Scientist: The target is the DUF1653 domain-containing protein from Limnoglobus roseus: MTDEVKAGRYRHFKGQEYEVVDVACHHETKEAFVVYRALYGERLTWVRPVADFVARVDVPGGGSVARFLYIGTTCDEFPAEDSGDAREGDASA

The starting minibinder is: GPGPDPDLPNVPVPVAKLIEIAEKIDPEFGAKVREALKGLPDTVTNDEFHAALYVAFGGVPPADKAARVWREVLQ

In silico complex, binder last:
Amino acid sequence: MTDEVKAGRYRHFKGQEYEVVDVACHHETKEAFVVYRALYGERLTWVRPVADFVARVDVPGGGSVARFLYIGTTCDEFPAEDSGDAREGDASA
Amino acid sequence: GPGPDPDLPNVPVPVAKLIEIAEKIDPEFGAKVREALKGLPDTVTNDEFHAALYVAFGGVPPADKAARVWREVLQ
């Protein structure tokens, strides 16, 4: 298991925000998954392999950006998670 | 089955169309999109599009407009 995924708020490089709740371990395979919840739309809960969650995304022309950037704890100054916008966003690729 | 974002599929789309639609939606935004995609291959995936804009805007670009441009190219 990796202990590098902090619980708290994250921003996907496409702009969507999520809260990482925990890291879960699959009982048969032992593979670790990040459990995270969208802070927009229907606020669905998702799972993603830890390696995929912490990966970087290649930028055309060179360099990379974090797929998910840690932006703080739940008690930080960020706006409330509720949105009047009905725009749907799944967990980003 | 459904991917992580079925409304914004990560398929290659023409850069020229992305620029055209971005400029139609918002000329200032579109000008920045044109600059961000300058010199890149003729097509980009959704990930590549957003990553290029992230670098050019120095952070997350206007997410509503970026998503709208993508959806309109795919119409």
């Amino acid at each position: 298991m990796t202990d590098e995924v902090k619980a708290g708020r994250y921003r996907h490089f496409k702009g969507q925000e999520y809260e990482v709740v925990d890291v879960a371990c699959h009982h048969e395979t032992k593979e670790a998954f990040v459990v995270y919840r969208a802070l927009y739309g229907e606020r669905l809960t998702w799972v993603r392999p830890v390696a995929d969650f912490v990966a970087r995304v290649d930028v055309p022309g060179g360099g990379s950006v974090a797929r998910f950037l840690y932006i703080g704890t739940t008690c930080d100054e960020f706006p409330a998670e509720d949105s009047g916008d009905a725009r749907e966003g799944d967990a980003s690729a | 089955g459904p991917g992580p974002d079925p409304d914004l599929p990560n398929v290659p789309v023409p850069v020229a169309k992305l620029i055209e639609i971005a400029e139609k939606i918002d000329p200032e935004f579109g000008a920045k999109v044109r600059e961000a995609l300058k010199g890149l291959p003729d097509t980009v995936t959704n990930d590549e599009f957003h990553a290029a804009l992230y670098v050019a805007f120095g952070g997350v670009p206007p997410a509503d407009k970026a998503a709208r441009v993508w959806r309109e190219v795919l119409q």

Colleague: Every structure and binding outcome here is computed rather than measured.

Scientist: Binder loop residue P4 grazes target R48, and E48, in helix 3, rests on target P60. Does P4->R/E48->F strengthen, weaken or preserve binding?

Colleague: Weakens it, by this estimate, with no reliable pose. Arginine near target R48 could be repelled, but either mutation might be responsible.

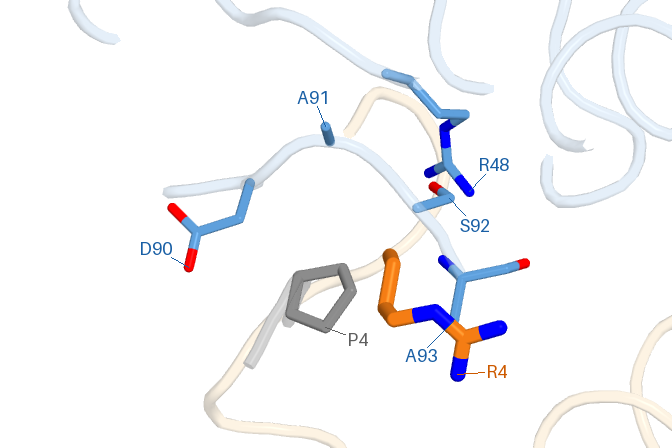
P4->R near target R48 and D90, with old side chains gray, new ones orange and target residues blue. Here and below, any dashes link polar atoms that lie close in one sampled model; only those that persist from model to model count as bonds in the text.

Scientist: Binder N46, in helix 3, hydrogen-bonds to target K14. Should I expect P4->G/N46->M to change binding?

Colleague: Yes, the prediction is much worse, and the pose is uncertain. Methionine is a poor substitute as a hydrogen-bond acceptor, and glycine may loosen the loop.

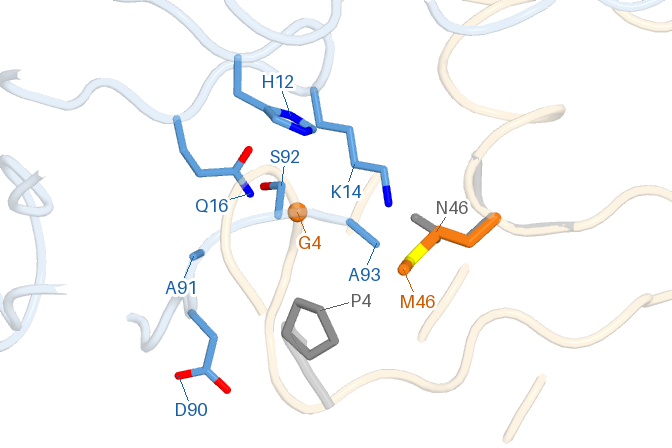
P4->G/N46->M near target H12, K14 and Q16.

Scientist: In helix 3, D47 and H50 both touch target F13 and K14, with D47 forming a salt bridge to the lysine. Your verdict on D47->Y/H50->D?

Colleague: Very unfavourable; predicted binding plunges, and no dependable pose emerges. Tyrosine cannot form that salt bridge, and aspartate may put charge against the phenylalanine ring.

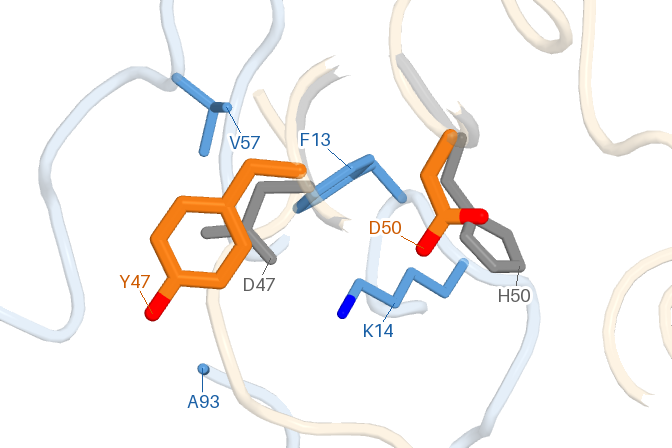
D47->Y/H50->D beside target F13 and K14.

Scientist: Next to H50, binder A51 sits against target V59. Is binding preserved with H50->L/A51->P?

Colleague: No, it's predicted to fall sharply, with the placement unresolved. Proline probably disrupts helix 3, obscuring leucine's effect.

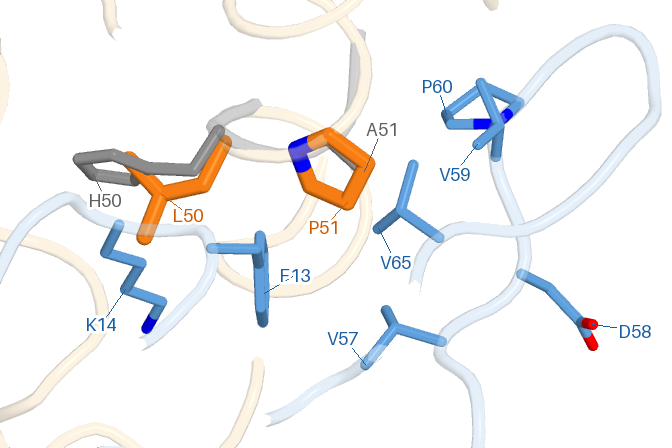
H50->L/A51->P near target F13, K14 and V59.

Scientist: Binder loop residue P6 has no lasting target contact. Would P6->Y/A51->D mature affinity?

Colleague: No, it erodes predicted affinity and leaves the pose in doubt. Burying aspartate against target V59 could be costly, though tyrosine may contribute.

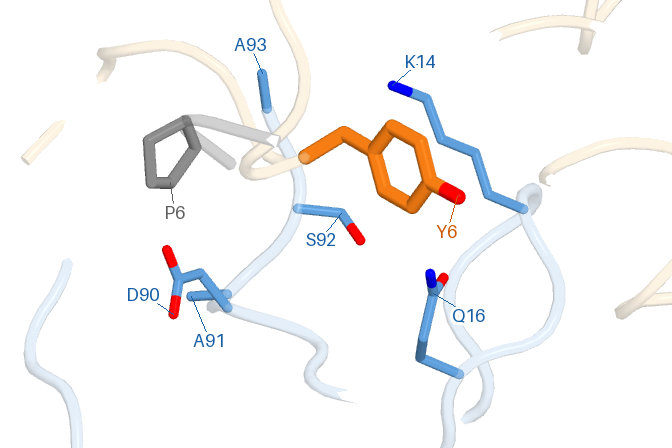
P6->Y near target K14 and Q16.

Scientist: Is the interaction likely to be reinforced by P4->D/D47->A, at the light R48 contact and the K14 salt bridge?

Colleague: No, it's predicted to be badly undermined, with no trustworthy pose. Losing the charge opposite target K14 is a plausible cause, although position 4 changes too.

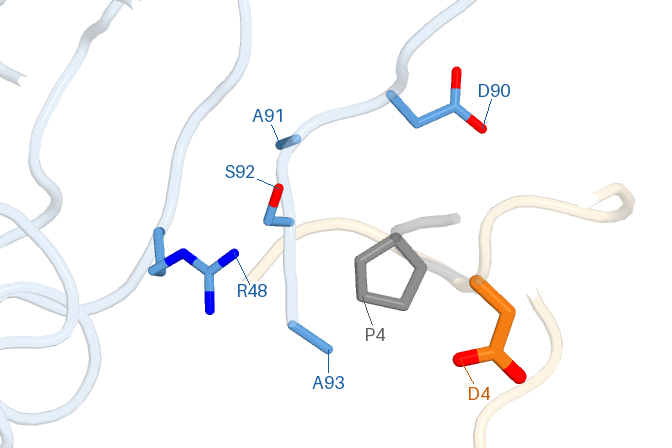
P4->D near target R48 and D90.

Scientist: In the loop after helix 3, V60 lies on target R11 and G15, while P61 has no stable contact. What's your estimate for V60->N/P61->V?

Colleague: Much stronger binding, by this estimate, so this becomes the working design. The binder shifts: N60 only brushes target R11, V61 packs against target K14, and A63 gains contacts with target G15 and Q16. Removing proline may let the loop settle closer, but the two mutations share the credit.

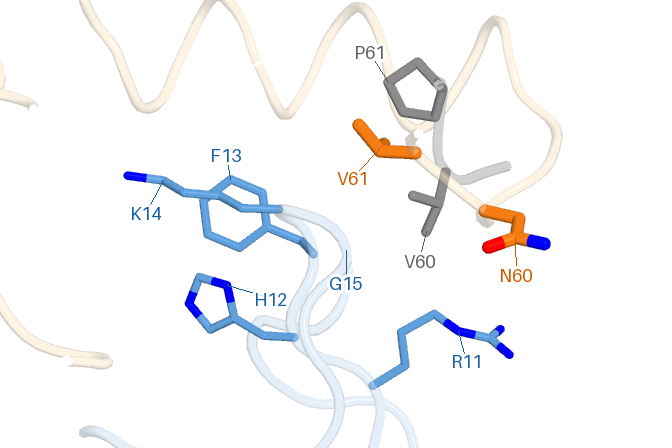
V60->N/P61->V beside target R11, K14 and G15.

Scientist: Binder G1 skims target Y40, and loop residue L40 leans on target P60. Should G1->D/L40->M leave binding intact?

Colleague: No, predicted binding is far worse. D1 just reaches target R48, and M40 still meets target P60, so the contacts offer little explanation.

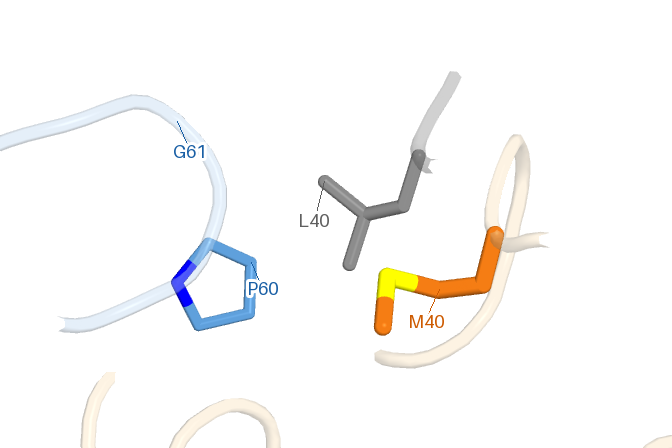
L40->M beside target P60 and G61.

Scientist: H50 still touches target F13 and K14, and A51 now meets both F13 and V59. How do you judge H50->N/A51->I?

Colleague: Strongly unfavourable in the prediction, with no settled pose. Branched isoleucine may not fit the alanine's space, though this pair alone cannot establish that.

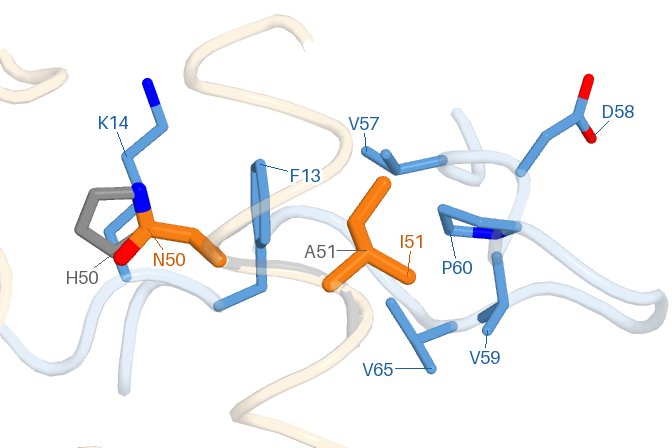
H50->N/A51->I near target F13, K14 and V59.

Scientist: Binder L40 and E48 both contact target P60. Does binding survive L40->A/E48->D?

Colleague: It's greatly reduced in the model. The pose moves, and A40 loses the contact while D48 keeps it. Shorter side chains probably cover the proline ring less well.

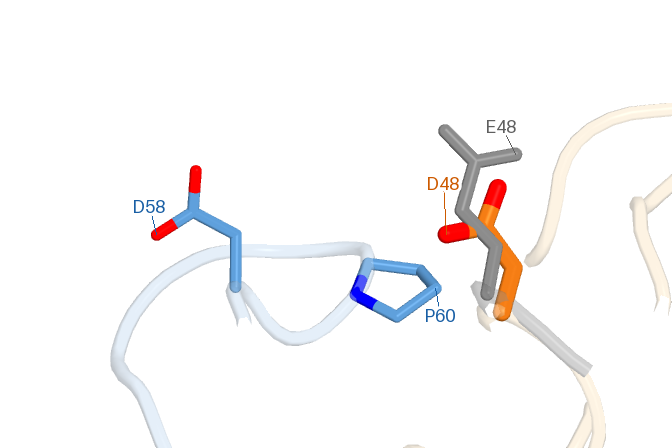
E48->D beside target D58 and P60.

Scientist: G1 grazes target Y40, and N46 hydrogen-bonds to target K14. Would G1->W/N46->Y be affinity-maturing?

Colleague: No, predicted affinity drops steeply, and the binder has no clear placement. Both candidates replacing N46 suffer, which suggests its hydrogen bond matters, though each carries another mutation.

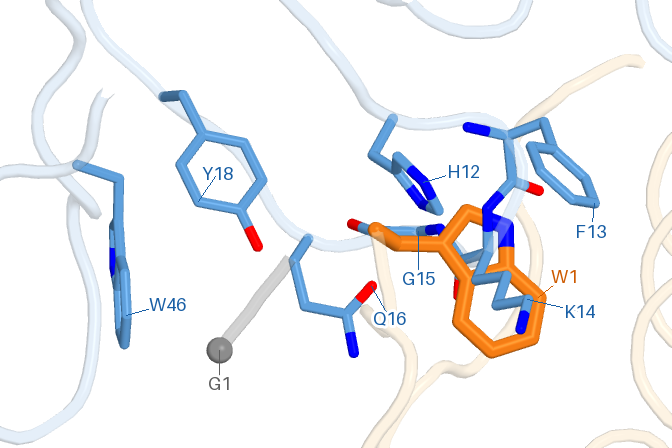
G1->W near target Q16, Y18 and W46.

Scientist: A63, in helix 4, nestles against target G15 and Q16. Might A63->L reinforce the interaction?

Colleague: No, it's predicted to undermine it severely, leaving no reliable pose. Against a glycine, alanine can approach the backbone closely, and leucine probably lacks room.

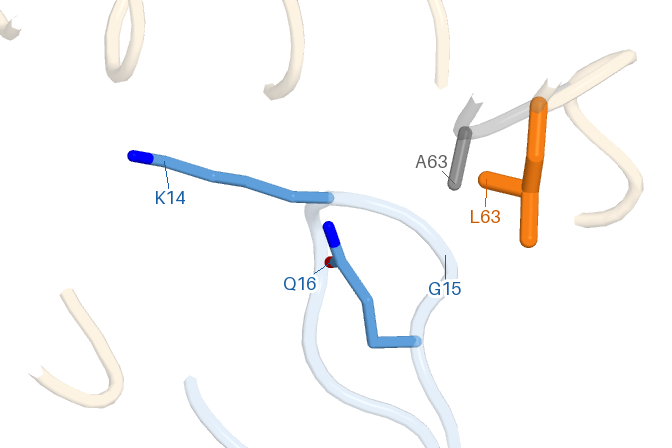
A63->L beside target K14, G15 and Q16.

Scientist: P6 lacks a steady contact, and H50 lies against target F13 and K14. Does P6->V/H50->N strengthen, weaken or preserve binding?

Colleague: Strengthens it, by this estimate, and it becomes the working design. V6 reaches target Q16 and Y40, while N50 keeps the histidine's partners. The added packing may help, but neither mutation is isolated. Since asparagine is tolerated here, isoleucine looks the likelier problem in H50->N/A51->I.

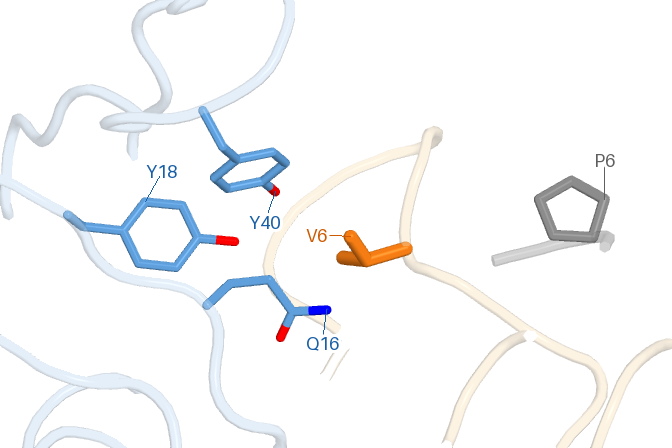
P6->V near target Q16, Y18 and Y40.

Scientist: Y54, in helix 3, packs against target F13 and V65. Should I expect Y54->A to change binding?

Colleague: Yes, for the better in the prediction, so the working design takes it. The pose shifts, A54 retains only target V65, and binder D47 also leaves target F13. Lost contacts don't explain a gain; perhaps the large ring was hindering a better fit.

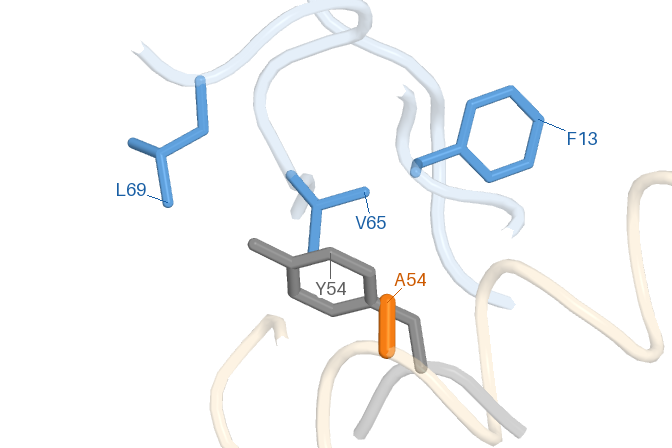
Y54->A beside target F13, V65 and L69.

Scientist: E28, in helix 2, makes no regular target contact. What verdict would you give E28->K?

Colleague: Neutral; predicted binding is about flat, and the working design stays. Although the pose moves, lysine finds no steady partner either, which is probably why reversing the charge matters little.

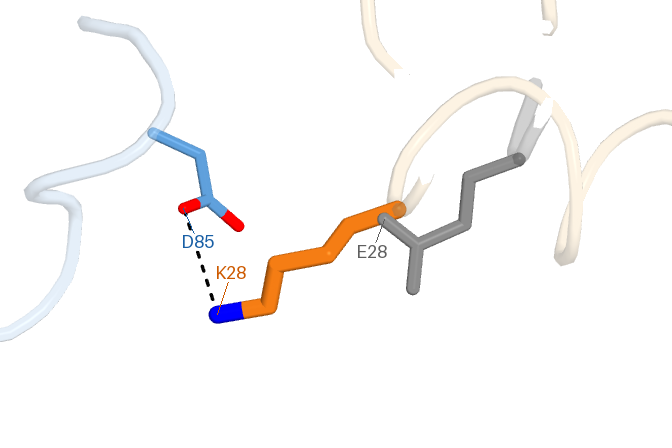
E28->K with target D85.

Scientist: Binder loop residue G3 lightly touches target Y40 and W46, and E48 still rests on target P60. Is binding preserved with G3->A/E48->D?

Colleague: No, the prediction is lower. In a shifted pose, A3 has no lasting contact, while D48 stays on target P60. The N-terminal loop may fit less well, or the shorter acid may pack less fully.

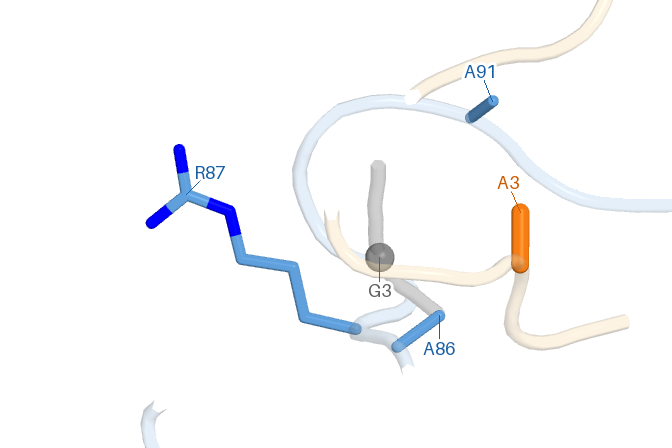
G3->A with target A86, R87 and A91.

Scientist: G3 borders those target aromatics, and V6 now rests on target Q16 alone. Would G3->F/V6->I mature affinity?

Colleague: No, it heavily erodes predicted affinity, and the pose is unresolved. Both mutations add bulk to a loop that may have little room.

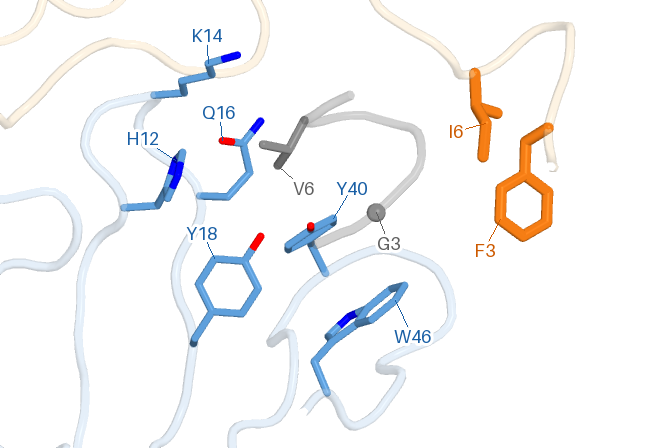
G3->F/V6->I near target Q16, Y40 and W46.

Scientist: Is G3->A alone, beside target Y40 and W46, likely to reinforce the interaction?

Colleague: No, the predicted loss is large, with no dependable pose. Even a methyl group is costly, so the loop may need glycine's small size or backbone freedom. The contacts don't explain why the loss is milder alongside E48->D.

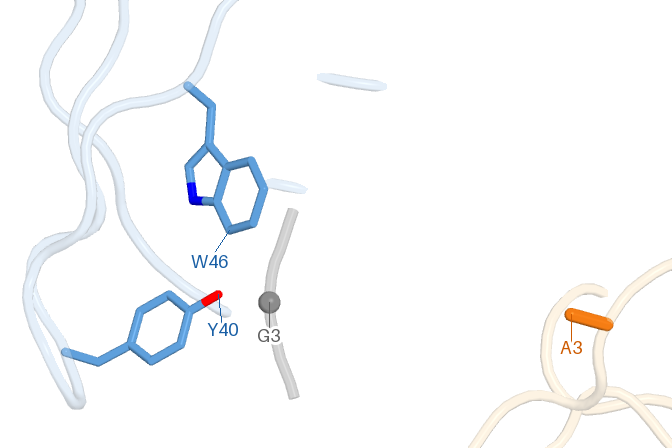
G3->A beside target Y40 and W46.

Scientist: N50 touches target F13 and K14, and A51 touches target F13 and V59. Your estimate for N50->T/A51->T?

Colleague: Much weaker, by this estimate, with an uncertain pose. Two beta-branched residues could strain helix 3 or crowd the contact.

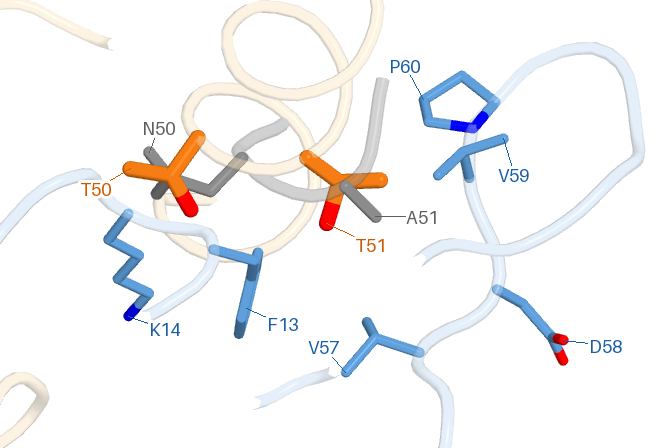
N50->T/A51->T beside target F13, K14 and V59.

Scientist: Which design comes out best overall?

Colleague: The one carrying P6->V/H50->N/Y54->A/V60->N/P61->V. It has a confidently modelled interface and far better predicted binding than the start: GPGPDVDLPNVPVPVAKLIEIAEKIDPEFGAKVREALKGLPDTVTNDEFNAALAVAFGGNVPADKAARVWREVLQ

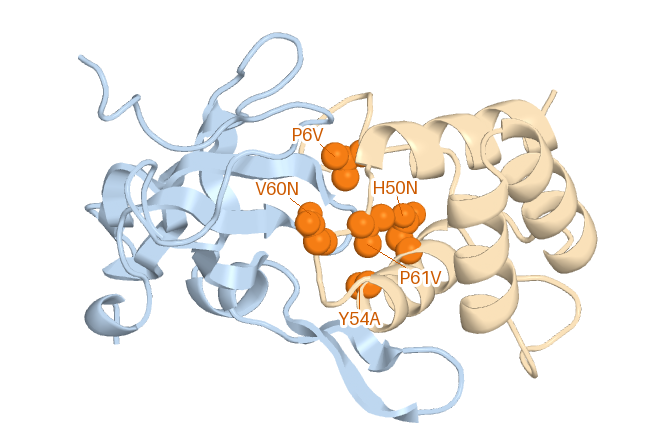
The final complex, with the target pale blue, the binder pale orange and side chains that differ from the start as orange spheres.

Scientist: What does this target want from a binder?

Colleague: The predictions favor polar partners for target K14: N46 for a hydrogen bond and D47 for a salt bridge, with N50 and V61 packing alongside. Across target F13, V59 and V65 they favor compact nonpolar residues, namely A51, A54 and V55, while the longer L40 and E48 cover target P60. Binder N60 meets target R11, and a small A63 fits against target G15 and Q16. At the N-terminus, P2 packs on target Y18 and makes a backbone hydrogen bond to target W46, V6 meets target Q16, and position 3 prefers glycine.

The clearest things to avoid are added bulk at positions 3 and 63 and tyrosine at 54, since single mutations isolate those effects. Replacing N46, D47 or A51, or altering L40 or E48, also looks unfavourable in the predictions, but that evidence comes only from paired mutations.